# Designing a minibinder for a Pseudonocardiaceae polyketide cyclase/dehydrase/lipid transport protein

Target sequence: MVDETFLAVPPERLAREFADPARWRRLWPDLDLRVFADRGPQGVRWSVVGDAWRGSMEVWLEAVGDGTVLHWFLRVDPVGAPLGRRAATREAQRRQRAAKVLAFALKDRLEAGRPPGVPPAHPDEGPITFA

Starting binder: MKREKKIVNDSLELALYPRVSKEKDKYVLQLFLQTIGQKKRMLLLEQEFDDEKEAIKEYEKKVEEYEKAMEKLDKEAKQ

Predicted structure:
């Protein structure tokens, strides 16, 4: 699975958003992400080593003009019995949607020069800010 | 204005609503993502506006942008 999104910010600024691995584990809790390589301004590679899924996730930050193309890659297989065709398609669709929405939310916030996300209006529904 | 909400799909929701204060009403635009593997929504973006028309314009723009992006992804998945 691949997603590519252009952000009009330099790679160094965008790389800060991937500096805290605990934040990324909260976005992808079922993947049990382990940092495999931290490449600073060029991105991060994770191993996916968990009870449910095995494989890799990568963010590659490609400098393009005055901005960055954020490349997201996810290659995972289920541990144990494979999913049925319909369930596998639905799971891939959910992950692809999540990746695009995360990239667009980063784009909106960072291109506006906005600080990290504001705390939620309702504490019990407290969102995980993508800062 | 009244509270607006757009559920784009089972992963994505946008909301626009007034936030009342003593001095001046604000208008709040929010973007939520349904987390994978948890029954919990994540606030990914929150913007405040002083001007109602500007808030509505930005809300409609984002709804269109995210809807088009989701439709494109869904079409590619069905090939």
């Amino acid at each position: 699975m691949v997603d590519e999104t252009f952000l009009a910010v330099p790679p160094e600024r965008l790389a800060r958003e991937f500096a805290d691995p605990a934040r990324w584990r909260r976005l992808w809790p079922d993947l049990d992400l382990r940092v495999f390589a931290d490449r600073g301004p060029q991105g991060v590679r994770w191993s996916v080593v968990g009870d449910a899924w095995r494989g890799s996730m990568e963010v590659w930050l490609e400098a393009v003009g005055d901005g960055t193309v954020l490349h997201w890659f996810l290659r995972v297989d289920p541990v144990g019995a494979p999913l049925g065709r319909r369930a596998a398609t639905r799971e891939a669709q959910r992950r692809q949607r999540a990746a695009k929405v995360l990239a667009f939310a980063l784009k909106d916030r960072l291109e506006a020069g906005r600080p990290p996300g504001v705390p939620p209006a309702h504490p019990d529904e407290g969102p995980i800010t993508f800062a | 204005m009244k509270r607006e909400k757009k559920i784009v799909n089972d992963s994505l929701e946008l909301a626009l609503y007034p936030r009342v204060s003593k001095e001046k009403d604000k208008y709040v635009l929010q973007l939520f993502l349904q987390t994978i593997g948890q029954k919990k929504r994540m606030l990914l973006l929150e913007q405040e506006f002083d001007d109602e028309k500007e808030a509505i314009k930005e809300y409609e723009k984002k709804v269109e942008e995210y809807e088009k992006a989701m439709e494109k992804l869904d079409k590619e998945a069905k090939q």

All structures and binding outcomes here are computed, not measured.

## The strands and the 36–38 loop

Problem: In the starting binder, our first reference, L12 rests on target V101 and I36 on target W28 and R95. Would L12→Y with I36→Q be a step backward?

Solution: No, it is a predicted step forward, and this mutant becomes the reference. Y12 stays on V101, Q36 hydrogen-bonds to target R94, and binder L31 also reaches V101. Fuller burial of that valine may help, though neither change is tested alone.

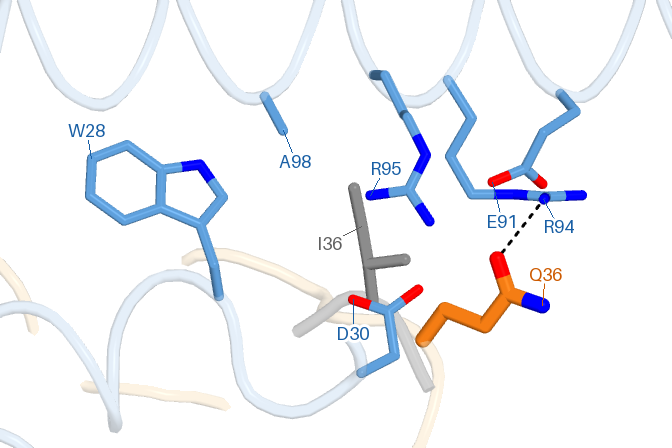
I36→Q near target W28, R94 and R95, with the old side chain gray, the new one orange and target residues blue. These views use one predicted model apiece and draw its polar contacts as dashes; the discussion ignores those that don't recur across predictions.

Problem: Binder Q36 hydrogen-bonds to target R94, G37 has no lasting contact, and L43 grazes target F130 and A131. How do Q36→I, G37→N and L43→K alter the interaction?

Solution: The predicted interaction is enhanced, making this the reference. In a shifted pose, the restored I36 lies against R94, N37 finds no steady partner, and binder S11 hydrogen-bonds to target R97. K43 brushes the target's tail, including E125, whose charge may suit lysine. The Q36 hydrogen bond appears dispensable.

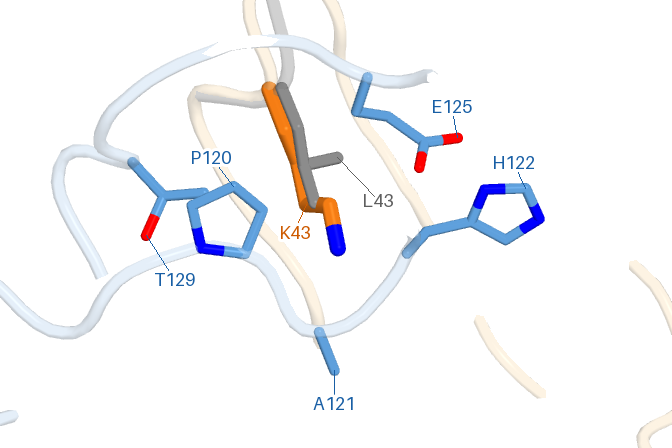
L43→K near target P120, A121 and E125, with the old binder laid onto the new pose.

Problem: Binder R41 forms a salt bridge with target E125, and Q47 leans on target R114. Is R41→F with Q47→S deleterious?

Solution: Yes, it is predicted to be, so the reference stays. The pose shifts, F41 has no stable contact, and S47 only skims R114. Phenylalanine cannot replace arginine's charge pairing, a plausible cost.

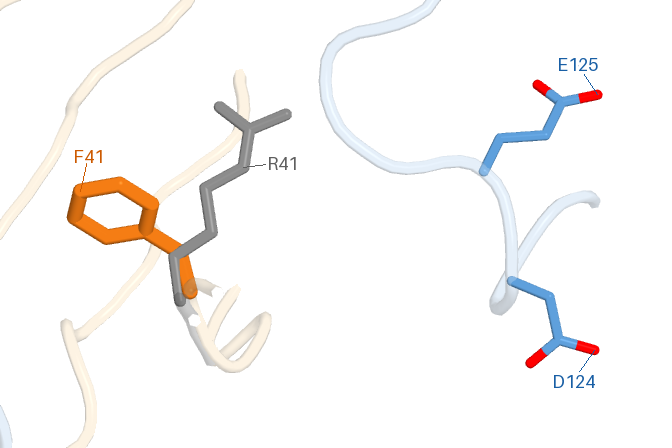
R41→F beside target D124 and E125.

## The sheet and helix around the target's 93–109 stretch

Problem: Binder F32 contacts target E125, while L73 lies across target Q96, R97 and K100. Do F32→Q and L73→K improve or worsen binding?

Solution: They worsen predicted binding greatly, and no reliable pose emerges. Lysine would bring positive charge beside R97 and K100, while losing F32 might unsettle the binder's sheet. Either could be responsible.

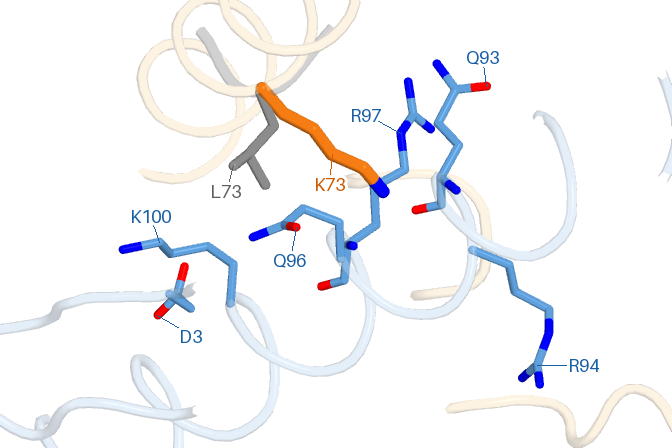
L73→K near target Q96, R97 and K100, with the mutant laid onto the reference pose.

Problem: Binder L44 nestles against target V101, L102, A105 and F130, and Y66 covers target V101 and F104. What happens with L44→Y and Y66→M?

Solution: Binding probably deteriorates sharply. M66 keeps both partners, but in the shifted pose Y44 retains only A105 and hydrogen-bonds to target R109. Tyrosine may be too large and polar for leucine's hydrophobic niche.

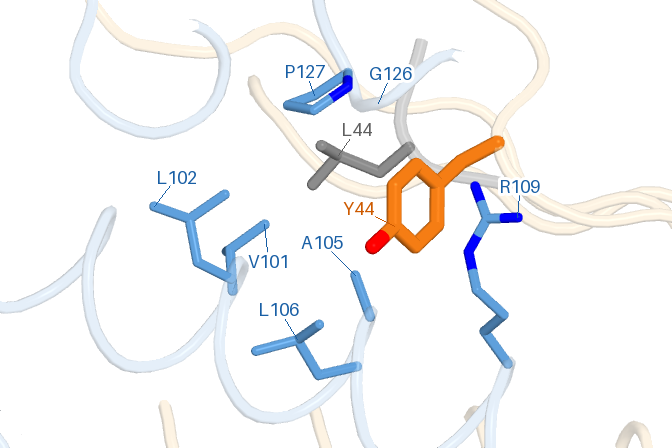
L44→Y among target V101, L102, A105 and R109.

Problem: Binder F32 touches target E125, and E65 just reaches target F104. Could you check whether the mutant with F32→A and E65→R binds better than the reference?

Solution: No, it is a poorer binder in the prediction. The pose moves and A32 loses contact, although R65 lies on F104 and forms a salt bridge with target D108. Removing the phenylalanine may cost more than that bridge provides.

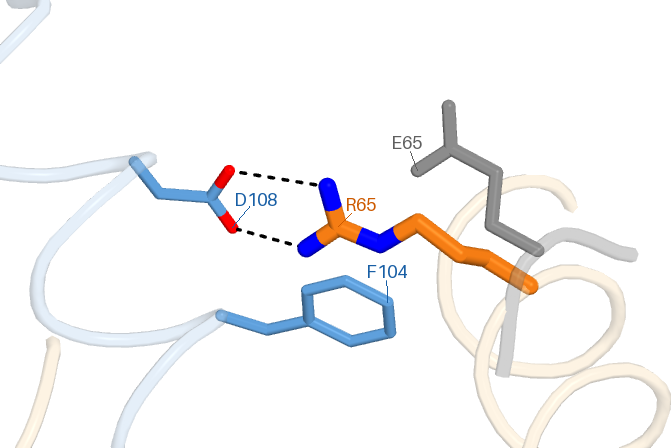
E65→R beside target F104 and D108.

Problem: Binder Y12 sits on target V101, and L33 spans target A98, V101 and L102. Would Y12→V with L33→V set the binder back?

Solution: Yes, predicted binding worsens a great deal. Both valines touch only V101, and binder L44 and L45 lose contacts too. The shorter side chains probably leave this hydrophobic patch underfilled.

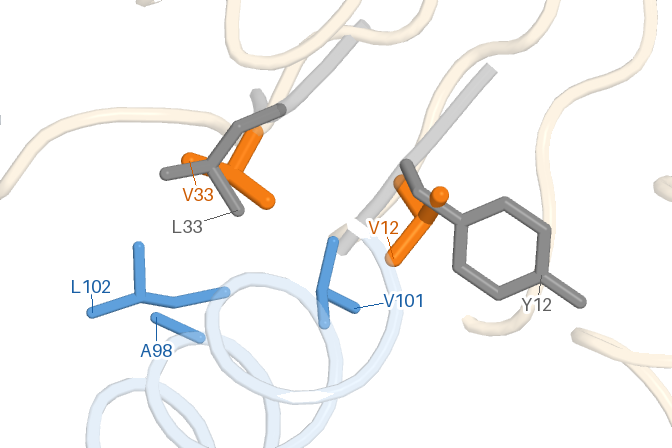
L33→V and Y12→V facing target A98, V101 and L102.

Problem: Binder R41 pairs with target E125, and Q47 meets target R114. How do R41→L and Q47→L affect the interaction?

Solution: The modelled interaction is greatly diminished. The binder adopts a different pose, with L47 on target A121 and L41 lacking a steady partner. Both mutants that remove R41 fare worse, suggesting its salt bridge matters, but both also alter Q47.

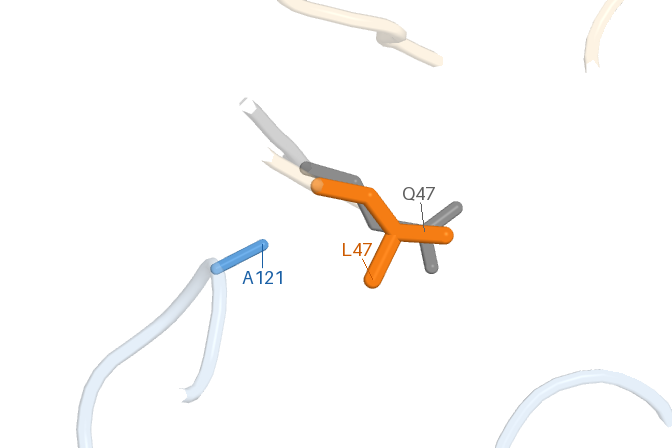
Q47→L near target A121, with the old binder laid onto the new pose.

Problem: Binder L33 fits against target A98, V101 and L102, while E65 grazes target F104. Is L33→F with E65→V harmful to binding?

Solution: Yes, the predicted harm is large. V65 rests on F104, but in the shifted pose F33 touches target L27 and A98, giving up V101 and L102. Since valine also accompanied a loss here, leucine's shape may matter more than hydrophobicity alone.

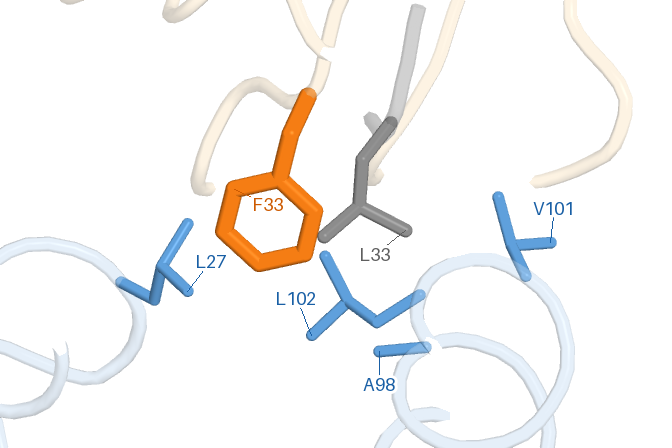
L33→F among target L27, A98, V101 and L102.

Problem: Binder S11 hydrogen-bonds to target R97, L33 covers target A98, V101 and L102, and E46 has no lasting contact. Do S11→A, L33→Y and E46→K help or hurt?

Solution: They hurt predicted binding badly, leaving no trustworthy pose. Alanine cannot make serine's side-chain hydrogen bond, and tyrosine may crowd leucine's site, but the three effects cannot be separated.

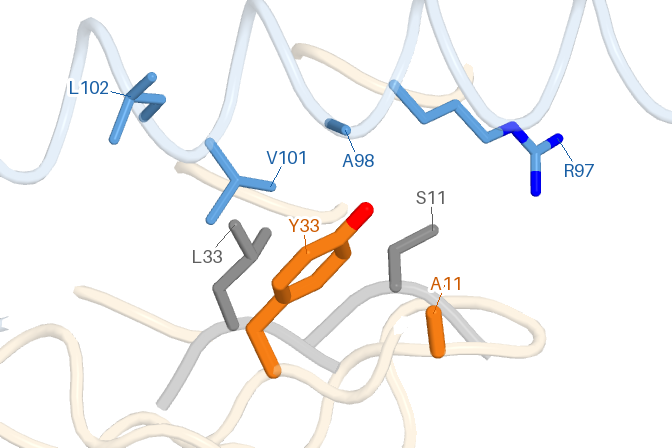
L33→Y and S11→A near target R97, A98, V101 and L102.

Problem: Binder F32 meets target E125, and L73 rests on target Q96, R97 and K100. What becomes of binding with F32→L and L73→Y?

Solution: It probably deteriorates severely, and the pose is again uncertain. Both replacements are uncharged, so shape may be at fault. Every mutant replacing F32 fares worse, though each carries a second change.

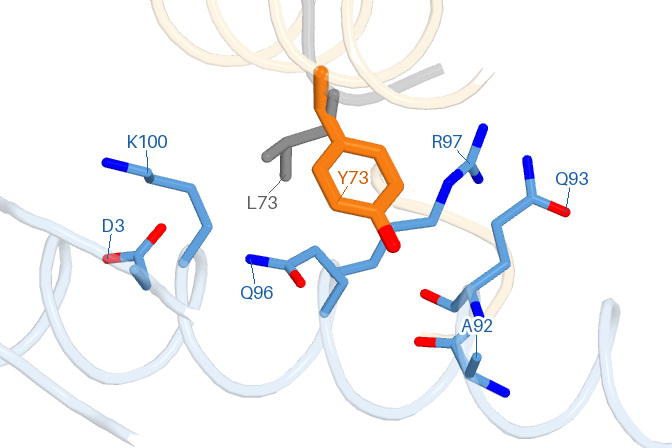
L73→Y near target Q96, R97 and K100, with the mutant laid onto the reference pose.

## The edges of the interface

Problem: Binder M42 contacts target R26, and E65 lightly touches target F104. Is the mutant with M42→I and E65→R a better binder than the reference?

Solution: Yes, it is predicted to be better and becomes the reference. The pose shifts and binder S11 loses its hydrogen bond, but I42 touches both R26 and target L27. R65 lies on F104 and pairs with target D108, replacing a like charge with an opposite one. R65 made the same contacts alongside F32→A, which points to the alanine as that earlier mutant's problem.

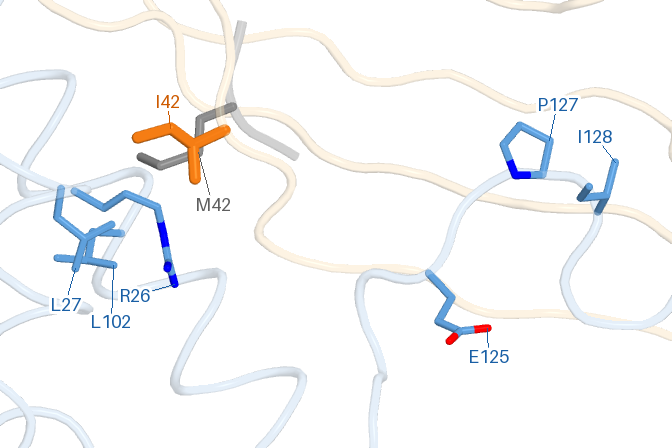
M42→I near target R26, L27 and L102.

Problem: Binder A69 sits against target F104, while Q38 and Q47 now have no steady contacts. Would Q38→S, Q47→E and A69→W be a step backward?

Solution: Yes, a large one in the prediction. S38 and E47 find no partners. W69 touches F104 and target K100, but the pose shifts and binder M70 and L73 lose K100. The bulky ring may displace the helix.

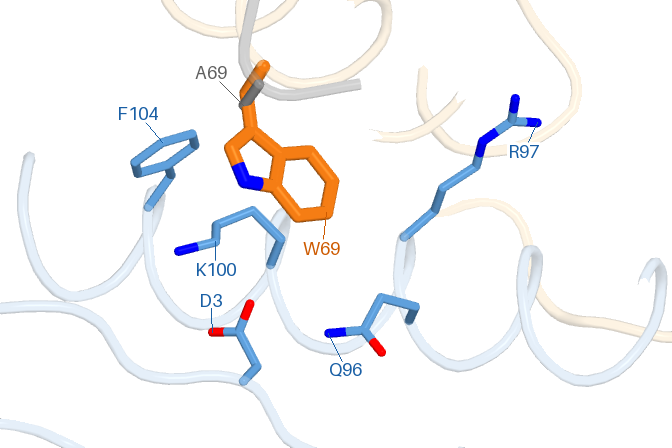
A69→W near target R97, K100 and F104.

Problem: Binder I36 rests on target R94 and R95, K43 lies along target D124 and E125, and E46 skims E125. How do I36→T, K43→R and E46→K alter the interaction?

Solution: The predicted interaction is diminished. In a shifted pose, T36 and K46 only graze target R94 and R114 respectively, and R43 makes a backbone hydrogen bond with target T129. Lost packing at the loop and acidic tail may explain the decline.

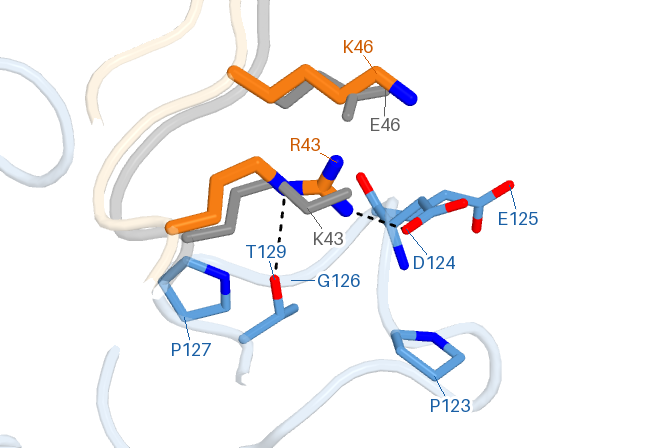
K43→R and E46→K near target D124, E125 and T129.

Problem: Binder K68 has no lasting contact, and A69 touches target F104. Is K68→E with A69→W deleterious?

Solution: Yes, strongly so by prediction. E68 has no partner, while W69 again meets F104 and target K100. The pose shifts and binder Y66 loses target V101. Tryptophan, shared by two poor mutants, is the likelier cause.

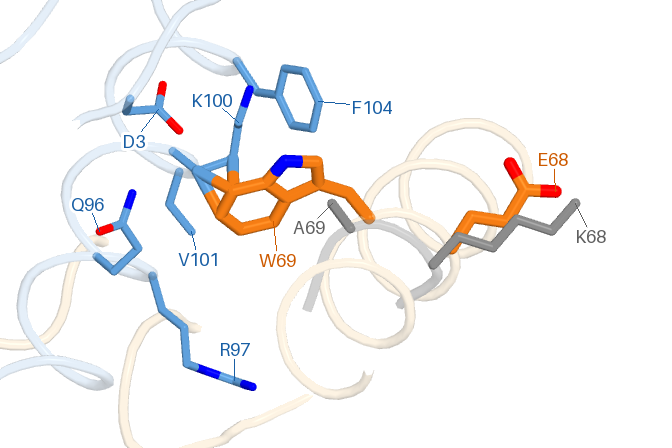
A69→W and K68→E near target K100, V101 and F104.

Problem: Binder Q38 and Q47 make no steady contact with the target. Do Q38→S and Q47→E on their own improve or worsen binding?

Solution: Neither; the prediction looks neutral, and the reference stays. Both positions remain without partners. This pins the earlier triple mutant's large loss on adding A69→W.

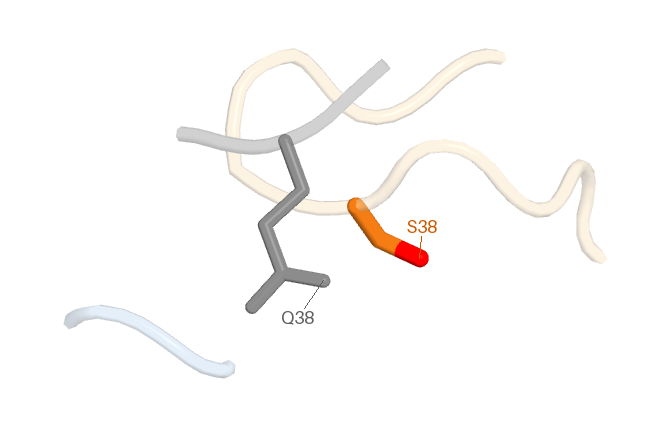
Q38→S, with no target residue close enough to be drawn.

## What this target wants

The best design carries L12→Y, G37→N, M42→I, L43→K and E65→R. It has a confidently modelled interface and is predicted to bind far better than the starting binder.

Final binder: MKREKKIVNDSYELALYPRVSKEKDKYVLQLFLQTINQKKRIKLLEQEFDDEKEAIKEYEKKVERYEKAMEKLDKEAKQ

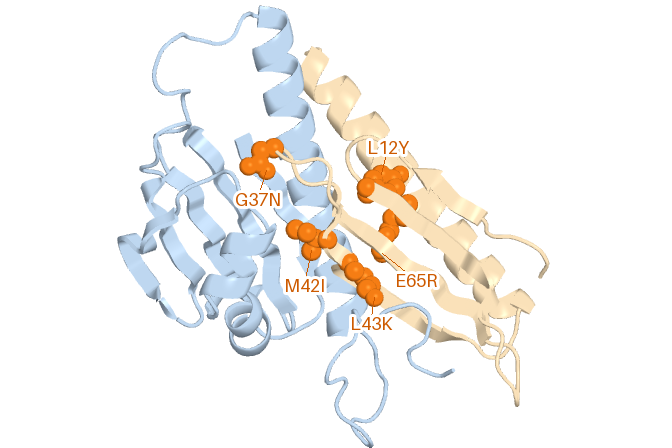
The final complex, with the target pale blue, the binder pale orange and side chains that differ from the start as orange spheres.

The predictions favor close hydrophobic packing on target A98, V101, L102, F104 and A105, supplied by binder Y12, L31, L33, L44 and Y66. Leucine appears to suit positions 33 and 44, and position 69 favors small alanine over tryptophan.

Around this core, the favored design sets nonpolar side chains against the long stems of the target's basic residues: I36 on R94 and R95, I42 on R26, and M70 and L73 on R97 and K100. Opposite charges complete the rim, with binder D10 and D74 pairing with target R97, binder K62 and R65 with target D108, and binder K43 beside target D124 and E125.

The predictions discourage aromatic rings at binder positions 33, 44, 69 and 73, valines at 12 and 33, lysine at 73, and replacing F32 or R41. Apart from the tryptophan at 69, these cautions rest on changes tested only in combination.